# Redesigning a helical minibinder for a putative Sphingomonadales acetyltransferase

The target is a putative acetyltransferase from Sphingomonadales, and the starting binder is a 63-residue miniprotein.

Target sequence: MARETPPFSIQPLSAGDLPAALAIQSASYPAFLIEAEAPFLSRIMLSGSYCLAALREGPREQAMLGYLLAHGWRRESPPPVGAVLADGGPREVLFVHDLAVSSLGRGLGVGRSLVMRAFELAARDGIRSAELIAVEGAADYWRALGFVEGVVSPDLAAKVATYGDPARWMTRAIPG

Starting binder: MLSPQERKFIREFAELIDEYEELAIKVEEKGTFNEEDQKELKRILKSMSFLIEYYEEYAKKEQ

The predicted pose of the binder on its target:
């Protein structure tokens, strides 16, 4: 009898994964939301990185089904799009910056698996909540994962606007 | 003294060096350098280049 295994594993996102992750990014987003290589990699390199890849077995160039860019961050302080990030602030929340799933990963629960693994890892480190900015009508997707629209101060609203006008600030508790 | 991010840069770069070394051994043992091997080498080199560009940007901000 064949052993039941998941069709993919979740692993830390590495620099060696970057070409595949950038290809998925290019296929998933309009140009103004595309992160350049250095900003993208800076999120992987943070001490509080929770960046993850979903990988299936197979040739390296076809293994990635999706990625998550997430990291510990100061509350209500979303970085500007395109910023190269560095350590420096408290890790008060899990900031979920980007989630992309390739067409090959569709229907396999990849997005949910990536987010739940990041929550698990963040909870181990004492992080109790997550924050994100939902763009291009993505709010319903994140709502299905338990995120809700949060209260937005004028200072926070200005930061959210750098992600585009339809952007929505959303938050969720991480059970600990 | 190296920061945690600089230590991670060194570790990620070292892992790419190990990947190149494994590829080189495989190519020498089989005696051919086929299209799949060339794609793998290109991926390794691109990833190294991305790490170097990241470090240059990181170092500017830390000065």
């Amino acid at each position: 009898m064949a052993r039941e295994t998941p069709p993919f594993s979740i692993q830390p996102l590495s620099a060696g994964d970057l070409p595949a992750a950038l290809a998925i990014q290019s296929a998933s987003y309009p140009a103004f939301l595309i992160e350049a290589e250095a900003p993208f990699l800076s999120r992987i390199m943070l001490s509080g990185s929770y960046c993850l890849a979903a990988l299936r077995e197979g040739p390296r160039e076809q293994a990635m089904l999706g990625y998550l860019l997430a990291h510990g961050w100061r509350r209500e302080s979303p970085p500007p799009v395109g910023a190269v990030l560095a350590d420096g602030g408290p890790r008060e929340v899990l900031f979920v910056h980007d989630l992309a799933v390739s067409s090959l990963g569709r229907g396999l629960g990849v997005g949910r698996s990536l987010v739940m693994r990041a929550f698990e890892l963040a909870a181990r480190d004492g992080i109790r909540s997550a924050e994100l900015i939902a763009v291009e009508g993505a709010a319903d997707y994140w709502r299905a994962l338990g995120f809700v629209e949060g209260v937005v101060s004028p200072d926070l609203a200005a930061k959210v606007a750098t992600y585009g006008d339809p952007a929505r600030w959303m938050t969720r508790a991480i059970p600990g | 003294m190296l920061s945690p991010q600089e230590r991670k840069f060194i570790r990620e770069f070292a892992e790419l060096i190990d990947e190149y070394e494994e590829l080189a051994i495989k190519v020498e043992e089989k005696g051919t350098f086929n299209e799949e091997d060339q794609k793998e080498l290109k991926r390794i080199l691109k990833s190294m280049s991305f790490l170097i560009e990241y470090y240059e940007e990181y170092a500017k901000k830390e000065q």

All structures and binding effects here are computed, and none is measured.

The binder lays two helices against the target. From helix 1, Q5, K8 and E12 hydrogen-bond to the target backbone, and E19 forms a salt bridge with target R60. From helix 2, R43 and S47 add backbone hydrogen bonds, while F50, L51 and Y54 cover a largely hydrophobic surface that includes target L18, L41 and M45. Farther along, E57 and K61 rest on target loop residue V84.

Each variant is built on and compared with the parent, meaning the best design so far. Changed residues always belong to the binder.

## L16T, R43Y and Y54R

L16 only grazes target G16. R43 hydrogen-bonds to that glycine's backbone and lies against target P19 and R60, while Y54 covers target L41, S42 and M45.

This variant's predicted binding falls far below the parent's, and it has no reliable pose. Putting a charge on the hydrophobic patch under position 54 could be responsible, as could losing arginine's hydrogen bond.

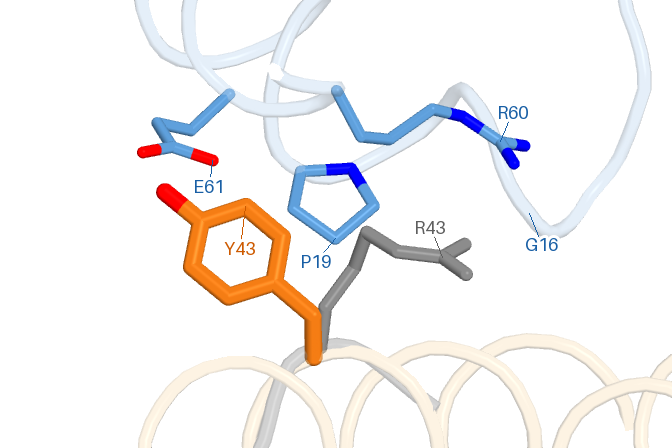
R43Y overlaid on the parent's pose near target G16, P19, R60 and E61, with the old side chain gray, the new one orange and target residues blue. These views use one predicted model apiece and draw its polar contacts as dashes; the text follows the consensus of the predictions, so the two can differ.

## E12R and E40Y

E12 sits against target S14, A15 and M45 and hydrogen-bonds to the A15 backbone. E40 just brushes target R60.

With these substitutions, the binder is expected to bind much less strongly. The model cannot place it with confidence. Glutamate can accept a hydrogen bond from a backbone NH and arginine's side chain cannot, so I suspect E12R.

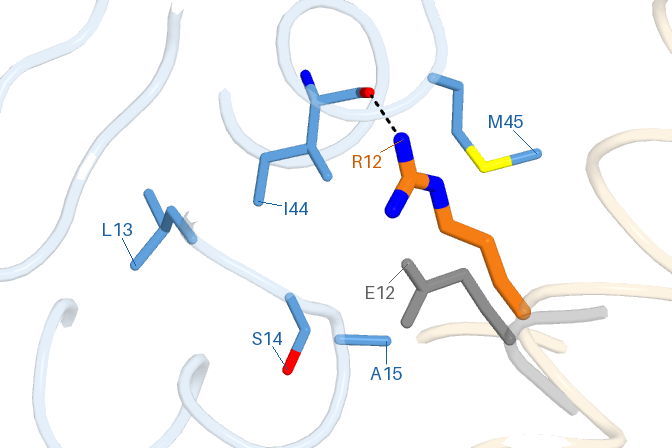
E12R beside target S14, A15, I44 and M45.

## F50L, Y54F and K61R

F50 spans target L18, P19, L22 and E37. Y54 lies over target L41, S42 and M45, and K61 touches target V84.

The computed verdict is destabilizing for binding. F54 keeps tyrosine's partners and R61 gains a hydrogen bond to the V84 backbone, but L50 no longer reaches P19 or L22. Binder Q5 also loses its bond to the target D87 backbone. Reduced coverage at position 50 may contribute.

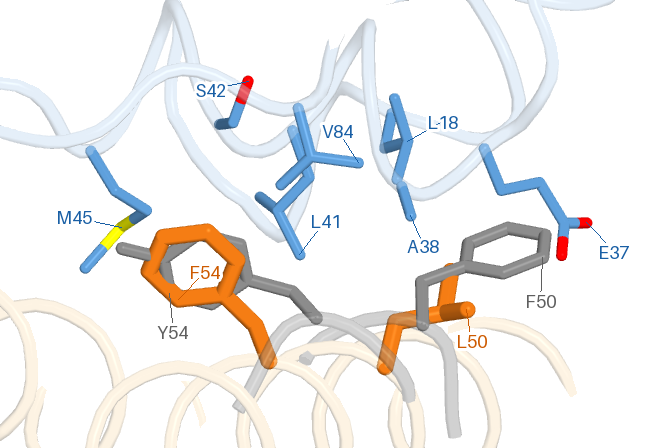
Y54F and F50L among target L18, E37, L41, S42 and M45.

## R43T, L51F and Y54E

R43 bonds to the target G16 backbone, L51 nestles among target A15, L41 and M45, and Y54 shares those last two partners.

In the prediction, this variant badly underperforms the parent, with no trustworthy pose. Threonine may be too short, phenylalanine too bulky, or glutamate too costly to strip of water, and these possibilities cannot be separated.

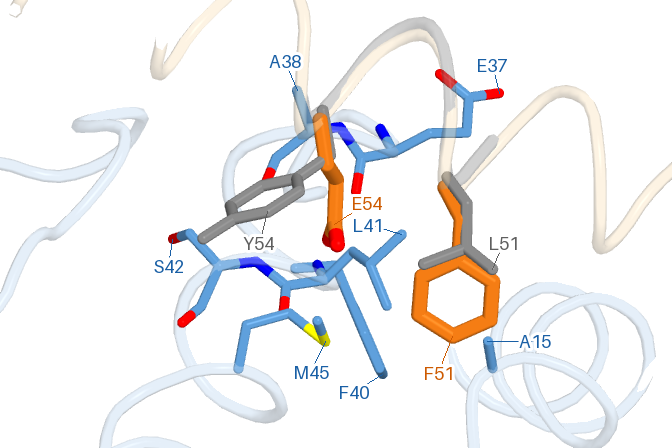
Y54E and L51F overlaid on the parent's pose near target A15, L41, S42 and M45.

## P4H, E12W and K46I

P4 lightly touches target S47 and D87, and K46 skims target P19. E12 holds the target A15 backbone.

Carrying these changes, the binder has much weaker predicted affinity. H4 bonds to the target M45 backbone, I46 meets P19, and W12 extends to target I44 but loses the A15 bond. Binder L51 leaves M45, and binder Q5 trades its backbone bond to D87 for another bond to that residue. The added contacts apparently cannot replace the original arrangement.

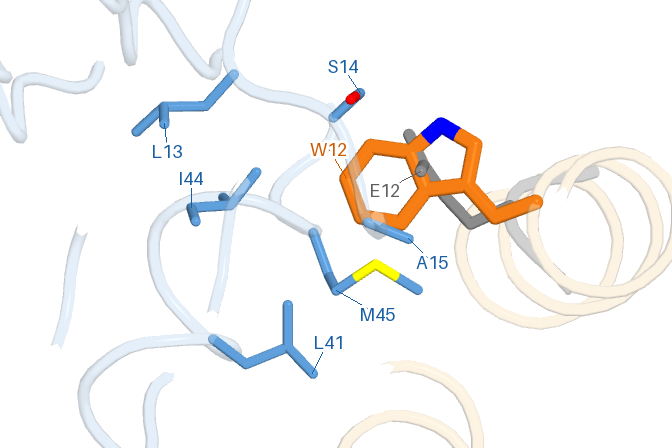
E12W beside target S14, A15, I44 and M45.

## E40N and F50P

E40 has only marginal contact with target R60, whereas F50 covers target L18, P19, L22 and E37.

The pair is predicted to be strongly destabilizing, and no convincing complex emerges. Proline is the likely cause, since it removes the aromatic ring and interrupts backbone hydrogen bonding within helix 2.

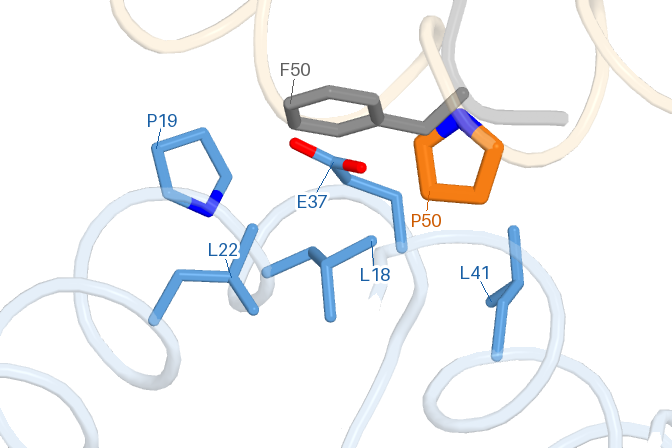
F50P overlaid on the parent's pose near target L18, P19, L22 and E37.

## E19D, S47D and E57S

E19 pairs with target R60, S47 hydrogen-bonds to the target A15 backbone, and E57 leans on target V84.

Modelled binding trails the parent's by a wide margin, and the pose is unresolved. Aspartate at 47 may be a poor fit because it brings a charge close to the backbone and lacks serine's hydroxyl donor. The other changes shorten side chains that make contacts.

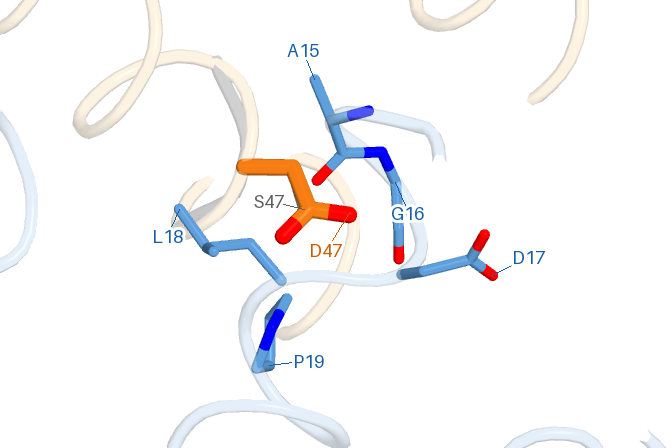
S47D overlaid on the parent's pose near target A15, G16, D17, L18 and P19.

## Q5N and E19D

Q5 contacts target L46, A86 and D87 and bonds to the D87 backbone. E19 supplies the salt bridge to target R60.

With both side chains one methylene shorter, the binder is predicted to bind less strongly. N5 merely grazes target M45, D19 has no stable partner, and binder E40 ends up near the like-charged target E61. The chemical groups are unchanged, so reach seems to matter.

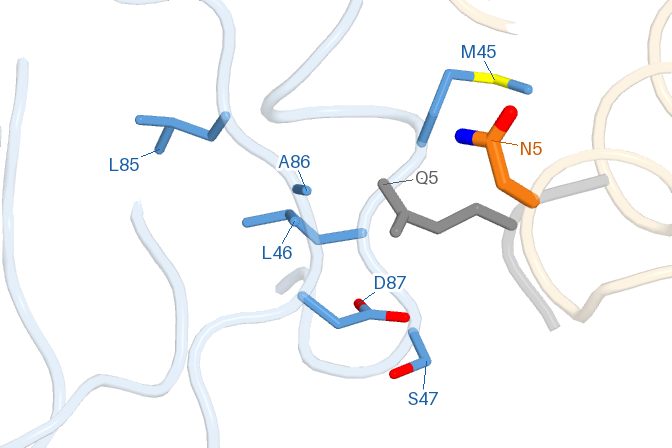
Q5N near target M45, L46, A86 and D87.

## F9V, F50M and E57A

F9 barely meets target M45, F50 fills the site around target L18, and E57 contacts target V84.

The computed effect on binding is unfavorable. V9 now rests on M45, M50 keeps all of phenylalanine's partners, and A57 loses V84. Binder K8 gains a bond to the target L46 backbone, and binder K46 a salt bridge to target E37. The contacts don't clearly explain the decline, though losing V84 or the rigid ring could play a part.

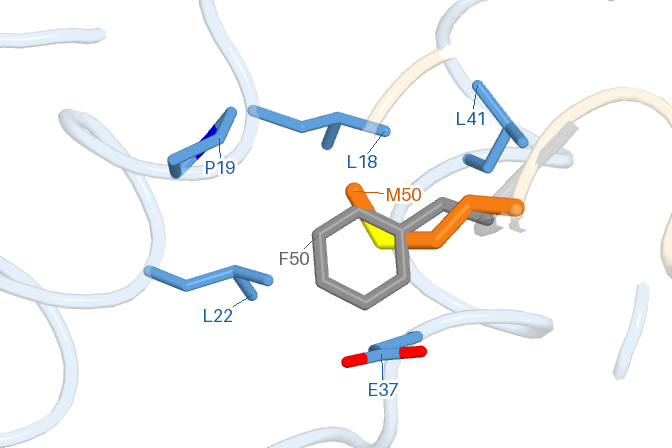
F50M against target L18, P19, L22 and E37.

## Q5H and E12M

Q5 and E12 tie helix 1 to the backbones of target D87 and A15, respectively.

This variant's expected binding is far poorer than the parent's. H5 lies on target M45 and M12 on target A15, I44 and M45, with neither original hydrogen bond surviving. Binder L51 loses M45, although binder K8 gains a bond to the target L46 backbone. Nonpolar contact looks like a poor exchange for these polar anchors.

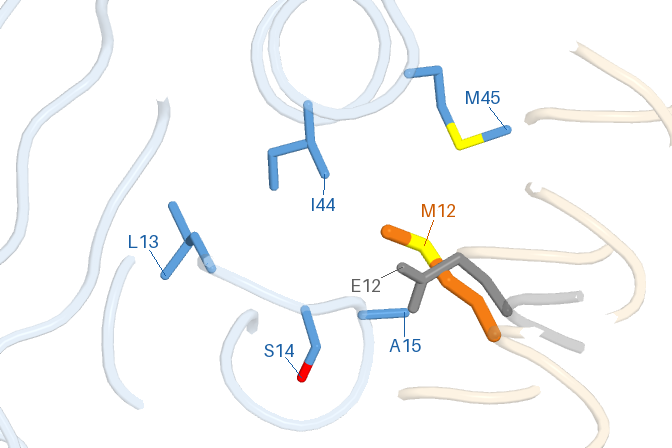
E12M beside target S14, A15, I44 and M45.

## K8L and E57L

K8 bonds to the target I44 backbone and runs along target M45. E57 rests against target V84.

Bearing both leucines, the binder is predicted to bind far more weakly and has no dependable pose. Leucine cannot donate lysine's hydrogen bond, which offers one explanation, but E57L may also contribute.

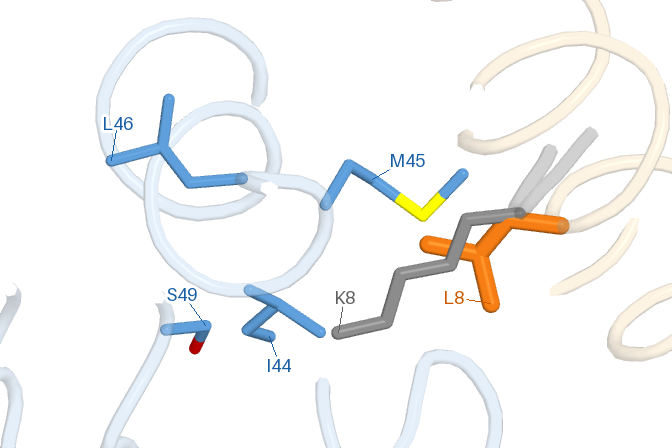
K8L near target I44, M45, L46 and S49.

## Q5F and S47N

Q5 bonds to the target D87 backbone, and S47 to that of target A15.

The prediction is a large loss of binding. The binder shifts, putting F5 on target M45 and N47 on target E37 and L41. Some contacts appear elsewhere, but both original bonds disappear, along with binder E19's salt bridge and binder R43's bond to target G16. The larger side chains may not fit the original placement.

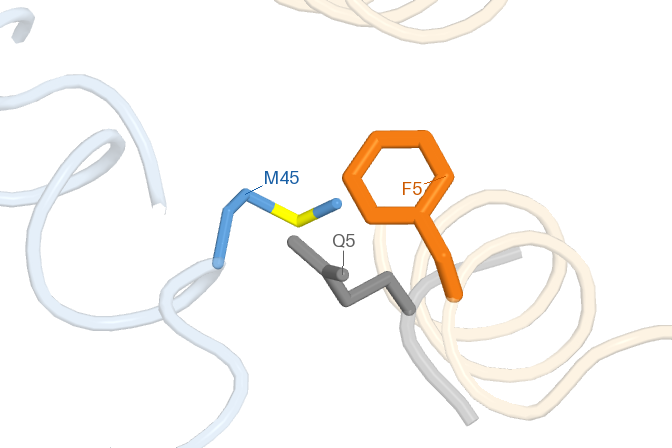
Q5F near target M45, with the parent overlaid on the new pose.

## E57F and Y58H

E57 touches target V84, and Y58 makes glancing contact with target A86.

The variant's modelled binding lags far behind the parent's. F57 still meets V84 and H58 settles against A86, while binder Q5 loses its bond to the target D87 backbone. Disturbing this loop might matter, but the contacts hardly explain so large a drop.

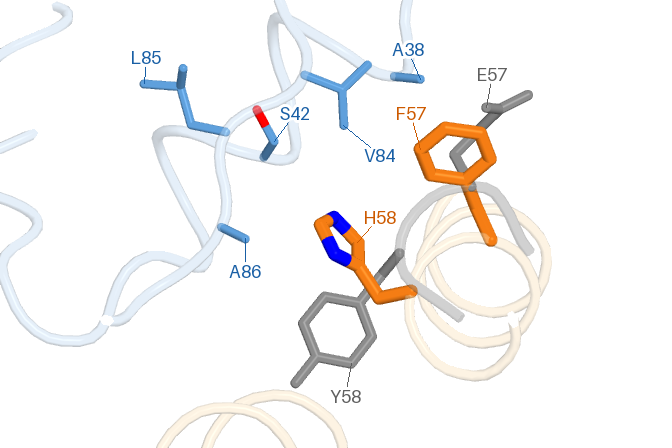
E57F and Y58H near target V84, L85 and A86.

## F50Y and K61Q

F50 lies across target L18, P19, L22 and E37, and K61 rests on target V84.

With these substitutions, the binder is predicted to bind more strongly, and it becomes the parent. Y50 keeps the same partners, and Q61 hydrogen-bonds to the V84 backbone. Keeping the ring while adding a polar anchor is a plausible explanation. R61 also made such a bond in a losing variant, so the bond alone guarantees nothing, and neither change can take sole credit.

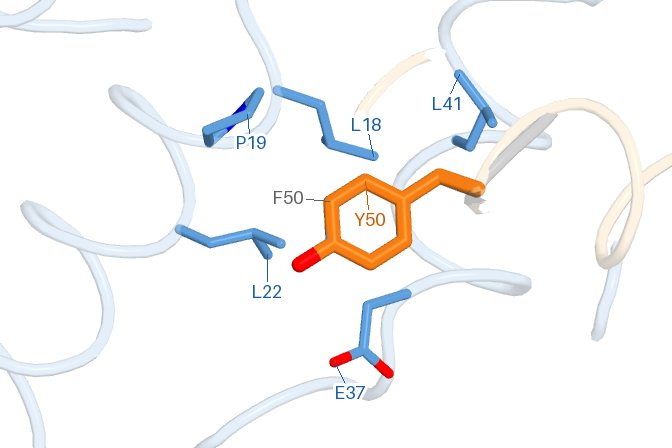
F50Y against target L18, P19, L22 and E37.

## Q5D and Y54Q

Q5 holds the target D87 backbone, and Y54 covers target L41, S42 and M45.

These changes are computed to be highly destabilizing for binding, leaving the pose uncertain. Aspartate is shorter than glutamine and may be repelled by D87, while Q54 gives up the ring over the hydrophobic patch.

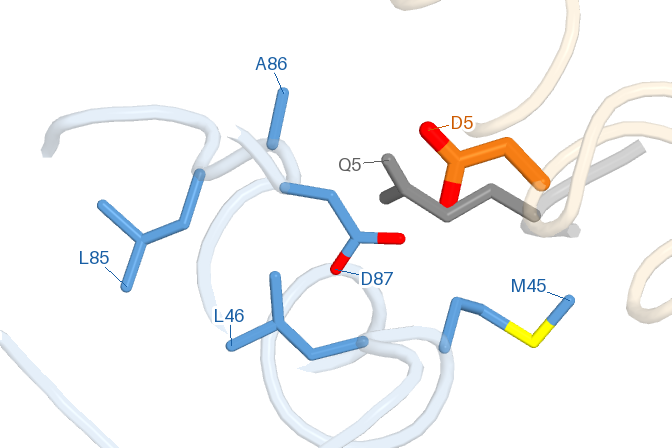
Q5D overlaid on the parent's pose near target L46, A86 and D87.

## K46R and E62D

K46 and E62 sit at the margins, skimming target P19 and A86, respectively.

This variant's predicted binding roughly matches the parent's, so the parent stays. R46 still grazes P19, and D62 has no persistent contact. Both changes preserve charge at peripheral positions, which probably explains the tolerance.

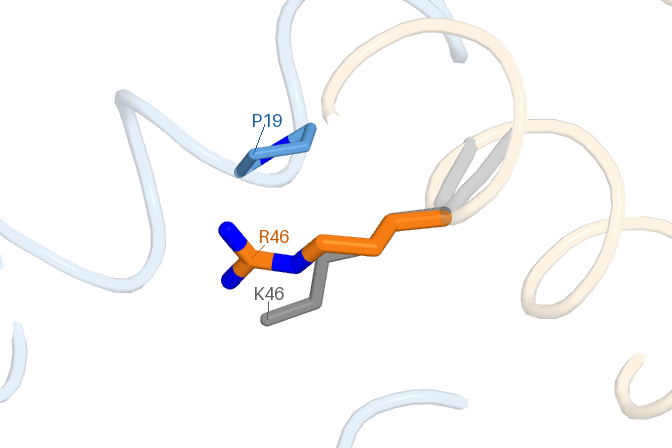
K46R beside target P19.

## N34T, E57I and A59K

N34, in the binder's connecting loop, and A59, in helix 2, have no lasting target contact. E57 lies against target V84.

Bearing these changes, the binder is expected to bind more strongly, and all three are kept. I57 sits on V84, while T34 and K59 remain out of contact. Isoleucine is a natural partner for valine, but variants with leucine or phenylalanine here fare badly, so hydrophobicity alone is no recipe. Its shape may suit the site, or the accompanying changes may make the difference.

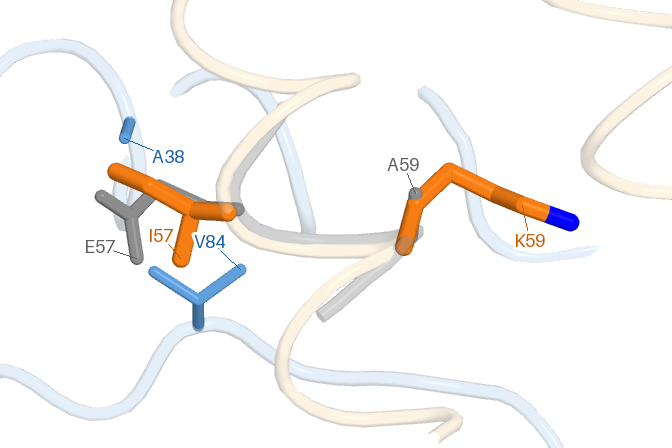
E57I and A59K, shown with target A38 and V84.

## What this target wants from a binder

The best design overall carries N34T, F50Y, E57I, A59K and K61Q. It has a confidently modelled interface and better predicted binding than the start.

Final binder: MLSPQERKFIREFAELIDEYEELAIKVEEKGTFTEEDQKELKRILKSMSYLIEYYEIYKKQEQ

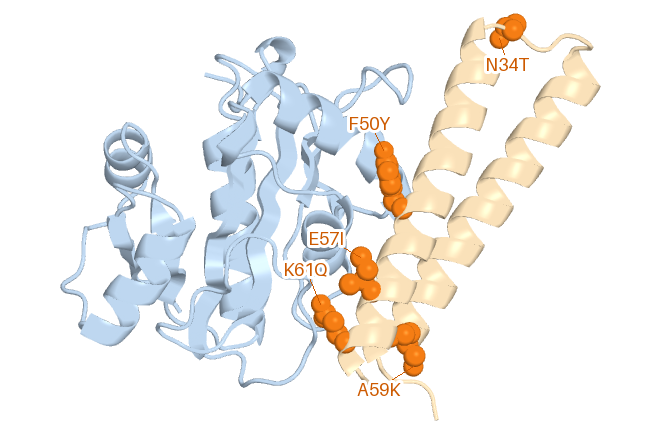
The final complex, with the target pale blue, the binder pale orange and side chains that differ from the start as orange spheres.

Every variant combines changes, so the preferences at individual positions are inferences.

The predictions favor polar side chains that reach the target's backbone: binder Q5 to D87, K8 to I44, E12 to A15, R43 to G16, the small S47 to A15, and Q61 to V84. They also favor a full-length glutamate at binder position 19 to pair with target R60.

In the hydrophobic center, they favor an aromatic ring at 50 over target L18, P19 and L22, with leucine at 51 and tyrosine at 54 over target L41 and M45. At the edge, the best model puts binder I57 on target V84 and binder Y58 on target A86, and conservative changes at 46 and 62 appear tolerated.

The predictions argue against shortening the polar anchors or swapping them for bulky or hydrophobic residues, against replacing Y54 with a charged or nonaromatic polar residue, and against proline within helix 2.